A methionine on a surface loop of azurin, a bacterial copper protein, lay at the heart of this site, touched by all three CDR loops of the starting nanobody. Every structure and effect described here was predicted by computation, with no binding measurements involved.

Target, azurin: MQYDNNELTAPATCKEITVTLHHTGKLAKEAMGHNWVLVNTPDVAAVANAGMAAGLASNYVAAGDKRVLAATKVVGGGESTSVTFSTAALKKGGSYAYLCTFPGHYALMHGTFKFE

Starting nanobody: QVQLVESGGGSVQAGGSLRLSCAASGRTISTAVLAWFRQAPGKERENVAVIHWDGSYTYYAESVKGRFTISRDNAKNTVYLQMNSLKPEDTAVYYCAAIELRGKGGDIVDEEFYWGQGTQVTVSS

Predicted structure:
């Protein structure tokens, strides 16, 4: 088993970041979907819960949720998705997290995003 | 390594019920997503039901919704499929699967599937 390090780092000199999520499984997005959502660290649980209530049609992200800094759509197994976002709202050394907002997933599918 | 062994299959008349069990060994499955698939002769294997690691999310194929219930007992390292109101079109080999996440750095989500050997369910008119 490879040791997992749930941490992403982007240089603070970047003006724009692209994140690509690769889902290598076999289940449809309705059964086992994944996305990549960037938030300030204190907001993880609230964004996940609001996303669960918003449903799959909203890619498990509540419409207009201002706590969401960036989000991909939800993809199913064998699919990939990307988001490109500006770093203008990010602060060097700030406290950021990424997560999957598919119901229940954030408990195991989250990590630290470092902007250094 | 995880090994999965299904049991509880058999023959039943239409309208009857069966309960499938899938016992895992070699490693706990408490953080795995668990699923049942089925494959009828000449058809592709299809997902029937999914239950996520704490039971907070379940999914059912439309063809079984309201008739089948997936459940898990993490203390017994076991997943179940209760099948009620069975129909001849439910006849298939039923497979248990355990799905573990192997994500790295958050931008790759690898899912590793472990499969049981299957148990036959036959529903006669």
């Amino acid at each position: 088993m490879q040791y997992d390090n749930n941490e992403l780092t982007a240089p603070a000199t970047c003006k724009e970041i692209t994140v690509t999520l690769h889902h290598t499984g076999k289940l449809a997005k309705e059964a086992m979907g994944h996305n990549w959502v960037l938030v300030n660290t204190p907001d993880v649980a609230a964004v996940a819960n609001a996303g669960m209530a918003a449903g799959l049609a909203s890619n498990y992200v509540a419409a207009g949720d201002k706590r969401v800094l960036a989000a991909t759509k939800v993809v199913g197994g064998g699919e990939s998705t990307s988001v490109t976002f500006s770093t203008a709202a990010l602060k060097k050394g700030g406290s950021y997290a990424y997560l999957c907002t598919f119901p229940g997933h954030y408990a195991l599918m989250h990590g630290t995003f470092k902007f250094e | 390594q995880v090994q999965l062994v299904e049991s509880g299959g058999g023959s039943v008349q239409a309208g009857g019920s069966l309960r499938l069990s899938c016992a895992a060994s070699g490693r706990t499955i408490s953080t795995a997503v668990l699923a049942w698939f089925r494959q009828a002769p000449g058809k592709e294997r299809e997902n029937v039901a999914v239950i996520h690691w704490d039971g907070s999310y379940t999914y059912y194929a439309e063809s079984v919704k309201g008739r089948f219930t997936i459940s898990r007992d993490n203390a017994k390292n076991t997943v179940y499929l209760q099948m009620n109101s069975l129909k001849p079109e439910d006849t298939a080999v039923y497979y248990c699967a355990a799905i573990e996440l192997r994500g790295k750095g958050g931008d790759i989500v690898d899912e590793e599937f472990y499969w049981g050997q299957g148990t036959q369910v036959t529903v006669s008119s």

Residues are numbered sequentially along each chain, without an antibody numbering scheme. Each step made one or more swaps in the template, the best nanobody so far, and was compared with it.

## Step 1: H52Y, L101N, G106M

On this prediction, H52Y, L101N and G106M would make binding much weaker. In CDR2, H52 had hydrogen-bonded to azurin's H105 and A31 backbone. In CDR3, L101 had rested on azurin's M109, while G106 made only glancing contact. The variant had no reliable pose, so crowding by the larger residues and the loss of a nonpolar contact both remained possible causes.

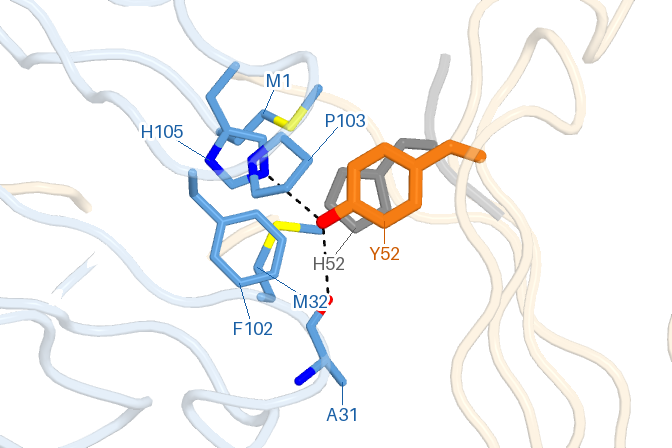
H52Y beside azurin's A31, M32, F102 and H105, with the old side chain gray, the new one orange and target residues blue. Here and below, any dashes link polar atoms that lie close in one sampled model; only those that persist from model to model count as bonds in the text.

## Step 2: D107V

Against the target, D107V made for an essentially unchanged binder in the prediction. Aspartate and valine at this CDR3 position both bonded backbone to backbone with azurin's H22, which probably explained the indifference to side chain. Some contacts shifted elsewhere, and the template stayed.

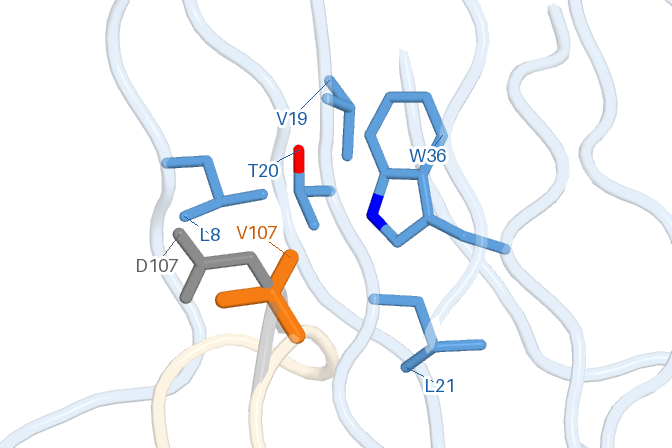
D107V near azurin's T20, L21 and W36.

## Step 3: T31N, I108L, V109G

T31N, I108L and V109G strengthened predicted binding. In CDR3, I108 had only brushed azurin's H22, whereas leucine settled against azurin's L21, W36, Y98, C100 and M109, a hydrophobic patch suited to it. G109 gave up valine's packing and its bond to azurin's H22 but kept the backbone bonds to T24. In CDR1, N31 loosened contact with azurin's L108.

Glycine may have let the loop seat its neighboring leucine, though no swap was tested alone. All three entered the template.

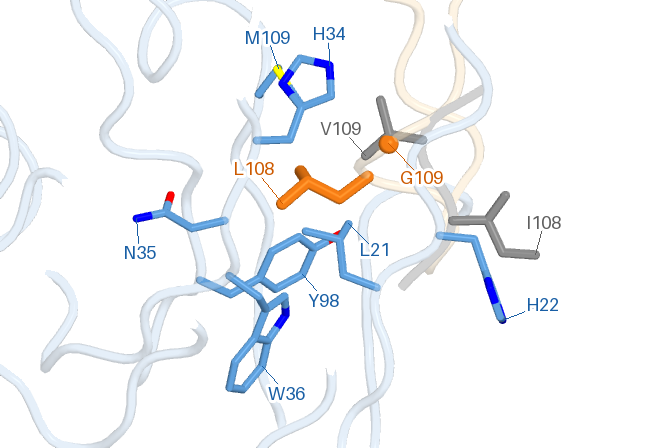
V109G and I108L among azurin's L21, H22, W36, Y98 and M109.

## Step 4: Y57V, I99L, E111L

Basically, Y57V, I99L and E111L pushed predicted binding far downward, leaving no dependable pose. In CDR2, Y57 had lain against azurin's F102 and P103. In CDR3, I99 had grazed azurin's L27 and M32, and E111 had hydrogen-bonded to its H34. Valine lacks the ring and leucine cannot make that side-chain bond, so either loss could have mattered.

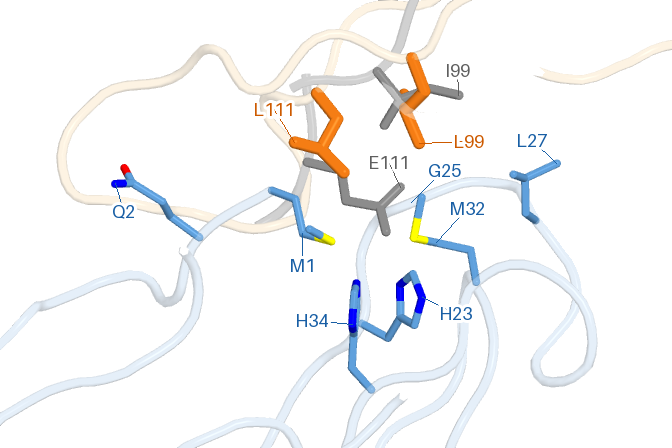
E111L and I99L near azurin's L27, M32 and H34.

## Step 5: F113Y

With F113Y, the nanobody outperformed the template in the model. The CDR3 ring still lay against azurin's G25 and K26, and a hydrogen bond to the K26 backbone appeared. Tyrosine adds only a hydroxyl, which plausibly suited the loop's exposed backbone. This single swap was carried forward.

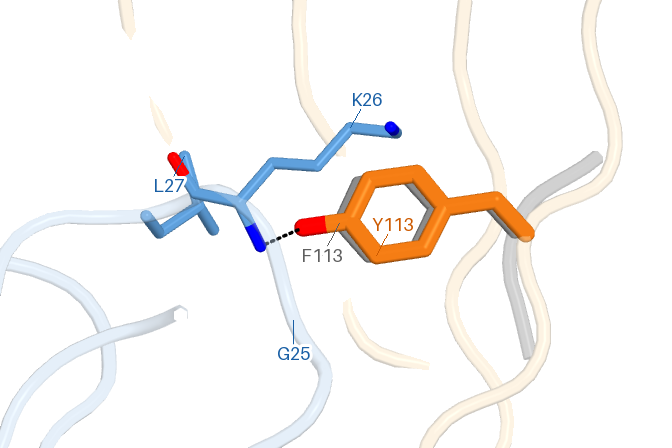
F113Y beside azurin's G25, K26 and L27.

## Step 6: Y59W, I99L, L101S

Were Y59W, I99L and L101S adopted, azurin was expected to be held far more weakly. Y59 in CDR2 had covered azurin's E30 and A31, while I99 and L101 in CDR3 shared its M32. No convincing complex emerged. Reshaping one nonpolar partner of that methionine and shrinking another may have spoiled the fit, as might the bulkier tryptophan.

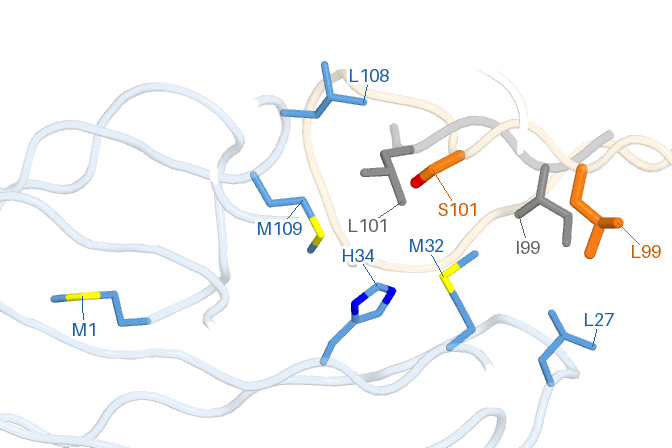
L101S and I99L near azurin's L27, M32 and M109.

## Step 7: N31L, I99S, E111T

N31L, I99S and E111T would, by prediction, make binding much weaker. N31 had touched azurin's L108, I99 its L27 and M32, and E111 its H34. Serine offers little nonpolar surface and threonine lacks glutamate's reach, but without a trustworthy pose these explanations stayed tentative.

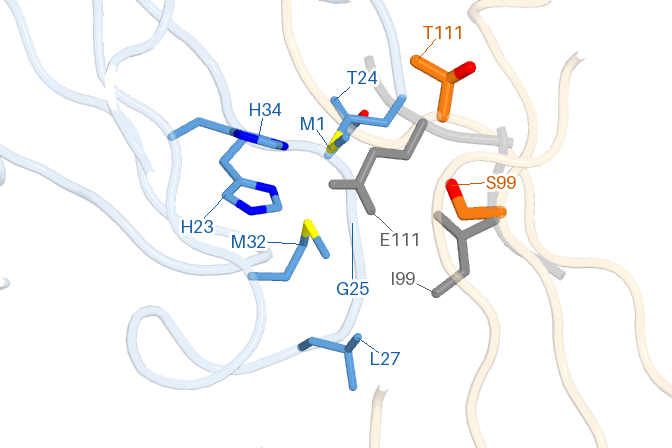
E111T and I99S near azurin's L27, M32 and H34.

## Step 8: K104R

K104R made for a binder predicted to be about as good as before. Both positively charged side chains barely reached azurin's N5 and N6, suggesting that this CDR3 position was peripheral. The template kept lysine.

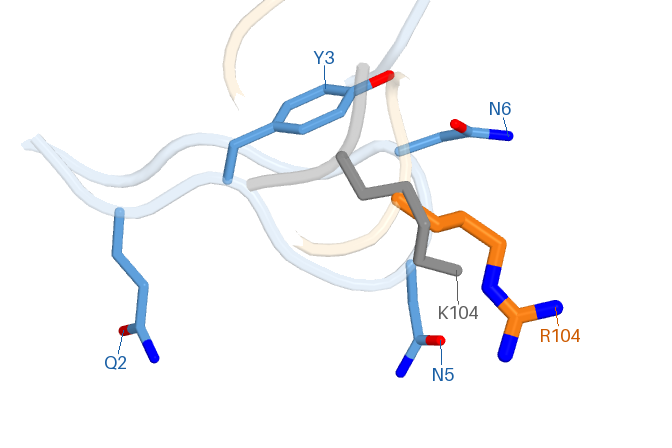
K104R near azurin's N5 and N6.

## Step 9: Y57R, Y59F, G109L

Y57R, Y59F and G109L weakened modelled binding. R57 kept azurin's P103 but lost F102 and the bond to the E30 backbone, while F59 packed as tyrosine had. L109 reached the hydrophobic patch around azurin's W36 but surrendered the backbone bonds to T24. The new packing apparently did not repay those losses.

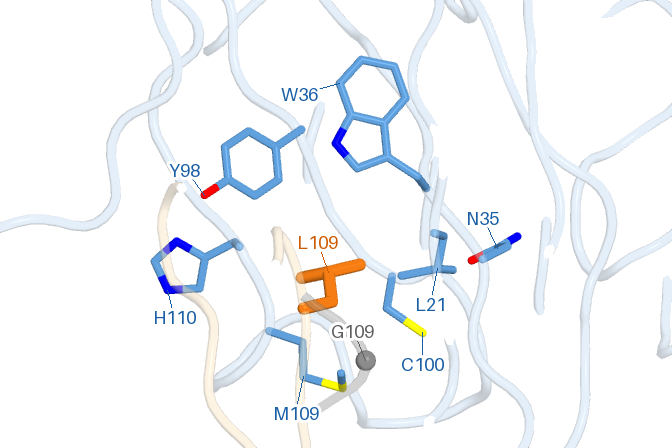
G109L among azurin's L21, W36, Y98, C100 and M109.

## Step 10: Y57V, G103Q, E111H

Y57V, G103Q and E111H drove predicted binding sharply downward. V57 had no lasting hold on azurin, and Y59 slipped off its E30. Yet in CDR3, Q103 gained contacts with azurin's N6, M109 and H110, and H111 preserved the bonds to T24 and H34. The missing ring was the most visible suspect, although losing glutamate's charge or glycine's flexibility could also have counted.

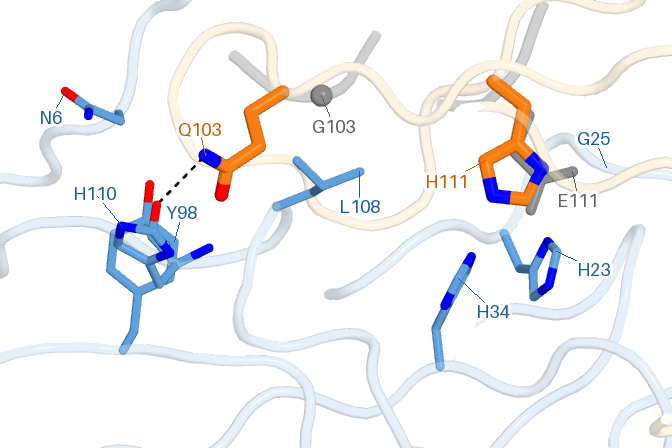
E111H and G103Q with azurin's N6, G25, H34 and H110.

## Step 11: N31M, H52E, Y57F

Carrying N31M, H52E and Y57F, the nanobody beat the template in the prediction. M31 offered a nonpolar partner to azurin's L108. F57 stayed on azurin's F102 and P103 without the bond to E30, and E52 gave up histidine's hydrogen bonds, scarcely touching the target.

Elsewhere, the nanobody's W53 shifted onto azurin's A107 and bonded to the G104 backbone, while its R102 bonded to azurin's N6. This rearrangement may have outweighed the losses. The three swaps were kept together, their shares unresolved.

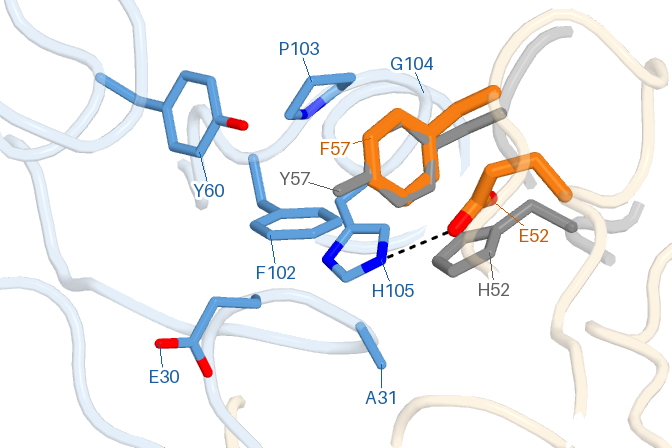
Y57F and H52E beside azurin's E30, F102, P103 and H105.

## Step 12: E52K, E112Y, Y113F

Had E52K, E112Y and Y113F been adopted, the predicted hold on azurin would have been far weaker, with no credible pose. F113 removed the hydroxyl favored in step 5, but earlier templates had docked without it. E52 had hardly touched azurin and E112 in CDR3 had no stable contact, so the contacts did not explain a drop this large.

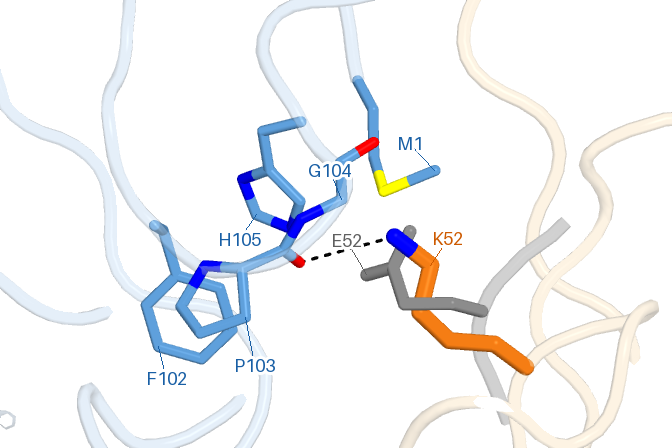
E52K near azurin's F102, P103, G104 and H105.

## Step 13: R102L, D107G, G109I

On this prediction, R102L, D107G and G109I would weaken binding greatly. R102 in CDR3 had hydrogen-bonded to azurin's N6, Y98 and H110 backbone, all of which leucine lost. G107 and I109 made backbone bonds to azurin's H22, but as I109 met azurin's L21, the nanobody's L108 left both L21 and W36. A larger neighbor may have displaced that leucine.

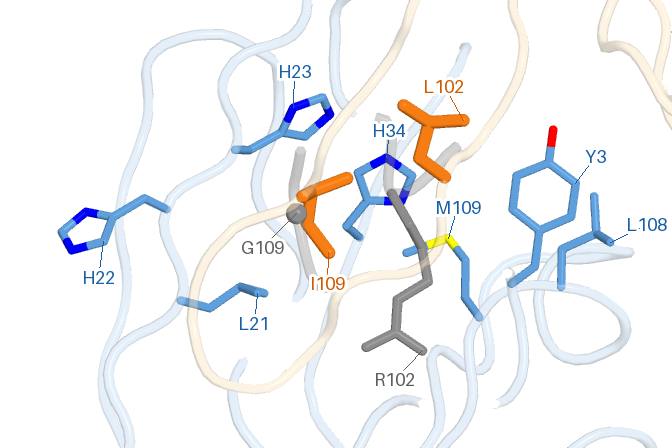
G109I and R102L with azurin's Y3, L21, H22, H34 and M109.

## Step 14: G106K, E111R, Y113I

G106K, E111R and Y113I made for a far worse predicted binder, with no reliable placement. G106 had only skirted azurin's Y3 and N6. Arginine reversed the charge facing azurin's H34, and isoleucine removed the ring and hydroxyl at its K26. Either could have unsettled CDR3, as could the added lysine.

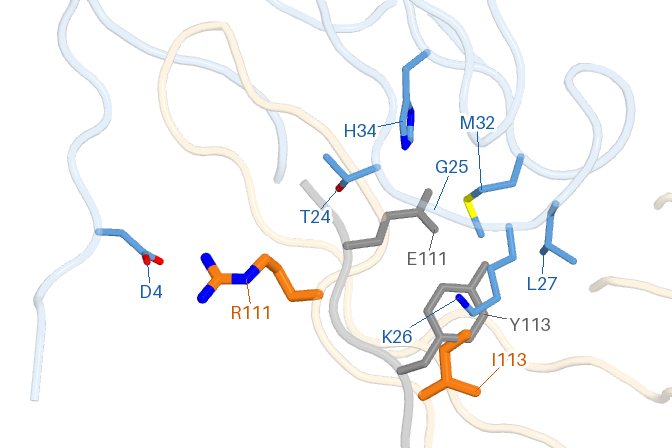
E111R and Y113I near azurin's G25, K26 and H34.

## Step 15: W53Y, F57N, I99Q

W53Y, F57N and I99Q severely weakened predicted binding, and the pose became uncertain. W53 had engaged azurin's G104 and A107, F57 its F102 and P103, and I99 its M32. The latter two swaps put polar amides against nonpolar surfaces, a likely mismatch, while tyrosine may not have reproduced tryptophan's hydrogen bond.

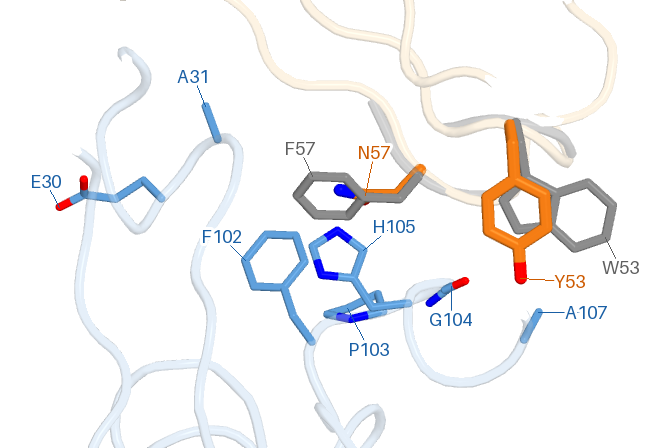
F57N and W53Y, with the variant laid onto the template's pose, near azurin's F102, P103, G104 and A107.

## Step 16: F57M, G106A, L108V

Basically, F57M, G106A and L108V sent computed binding far downward, and the pose shifted. M57 lost azurin's F102, the shorter V108 lost azurin's Y3 and M109, and A106 remained marginal. The nanobody's R102 also lost its bonds to azurin's N6 and Y98. Even chemically mild swaps, made together, seemed enough to disturb the fit.

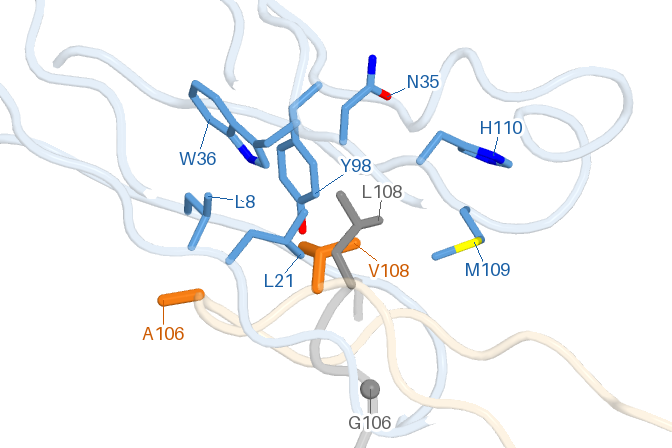
L108V and G106A with azurin's L21, W36, Y98 and M109.

## What azurin asked of a binder

The best design was the template from step 11, predicted to bind far better than the start, with a confidently modelled interface. It carried T31M, H52E, Y57F, I108L, V109G and F113Y.

Final nanobody: QVQLVESGGGSVQAGGSLRLSCAASGRTISMAVLAWFRQAPGKERENVAVIEWDGSFTYYAESVKGRFTISRDNAKNTVYLQMNSLKPEDTAVYYCAAIELRGKGGDLGDEEYYWGQGTQVTVSS

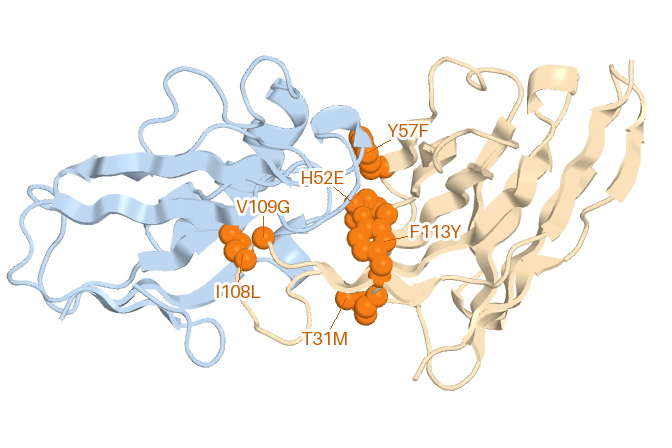
The whole final complex, with azurin pale blue, the nanobody pale orange and side chains that differ from the start as orange spheres.

The predictions favored nonpolar cover for azurin's hydrophobic surfaces: leucine at nanobody position 108 by azurin's W36, an aromatic ring at 57 by its F102 and P103, and I99 and L101 around its M32. The nanobody's F37, N47 and V50 enclosed azurin's L27. Among polar contacts, they favored tyrosine at 113 for azurin's K26 backbone, with W53, R102 and E111 keeping their hydrogen bonds and glycine at 109 bonding to azurin's T24.

Nanobody positions 104 and 107 tolerated the swaps tried singly. The predictions disfavored designs that removed the ring at 57, enlarged G109, or replaced I99, L101 or E111. Those swaps always came with others, so each warning was an inference, and Y113 was the only gain demonstrated by a single swap in the model.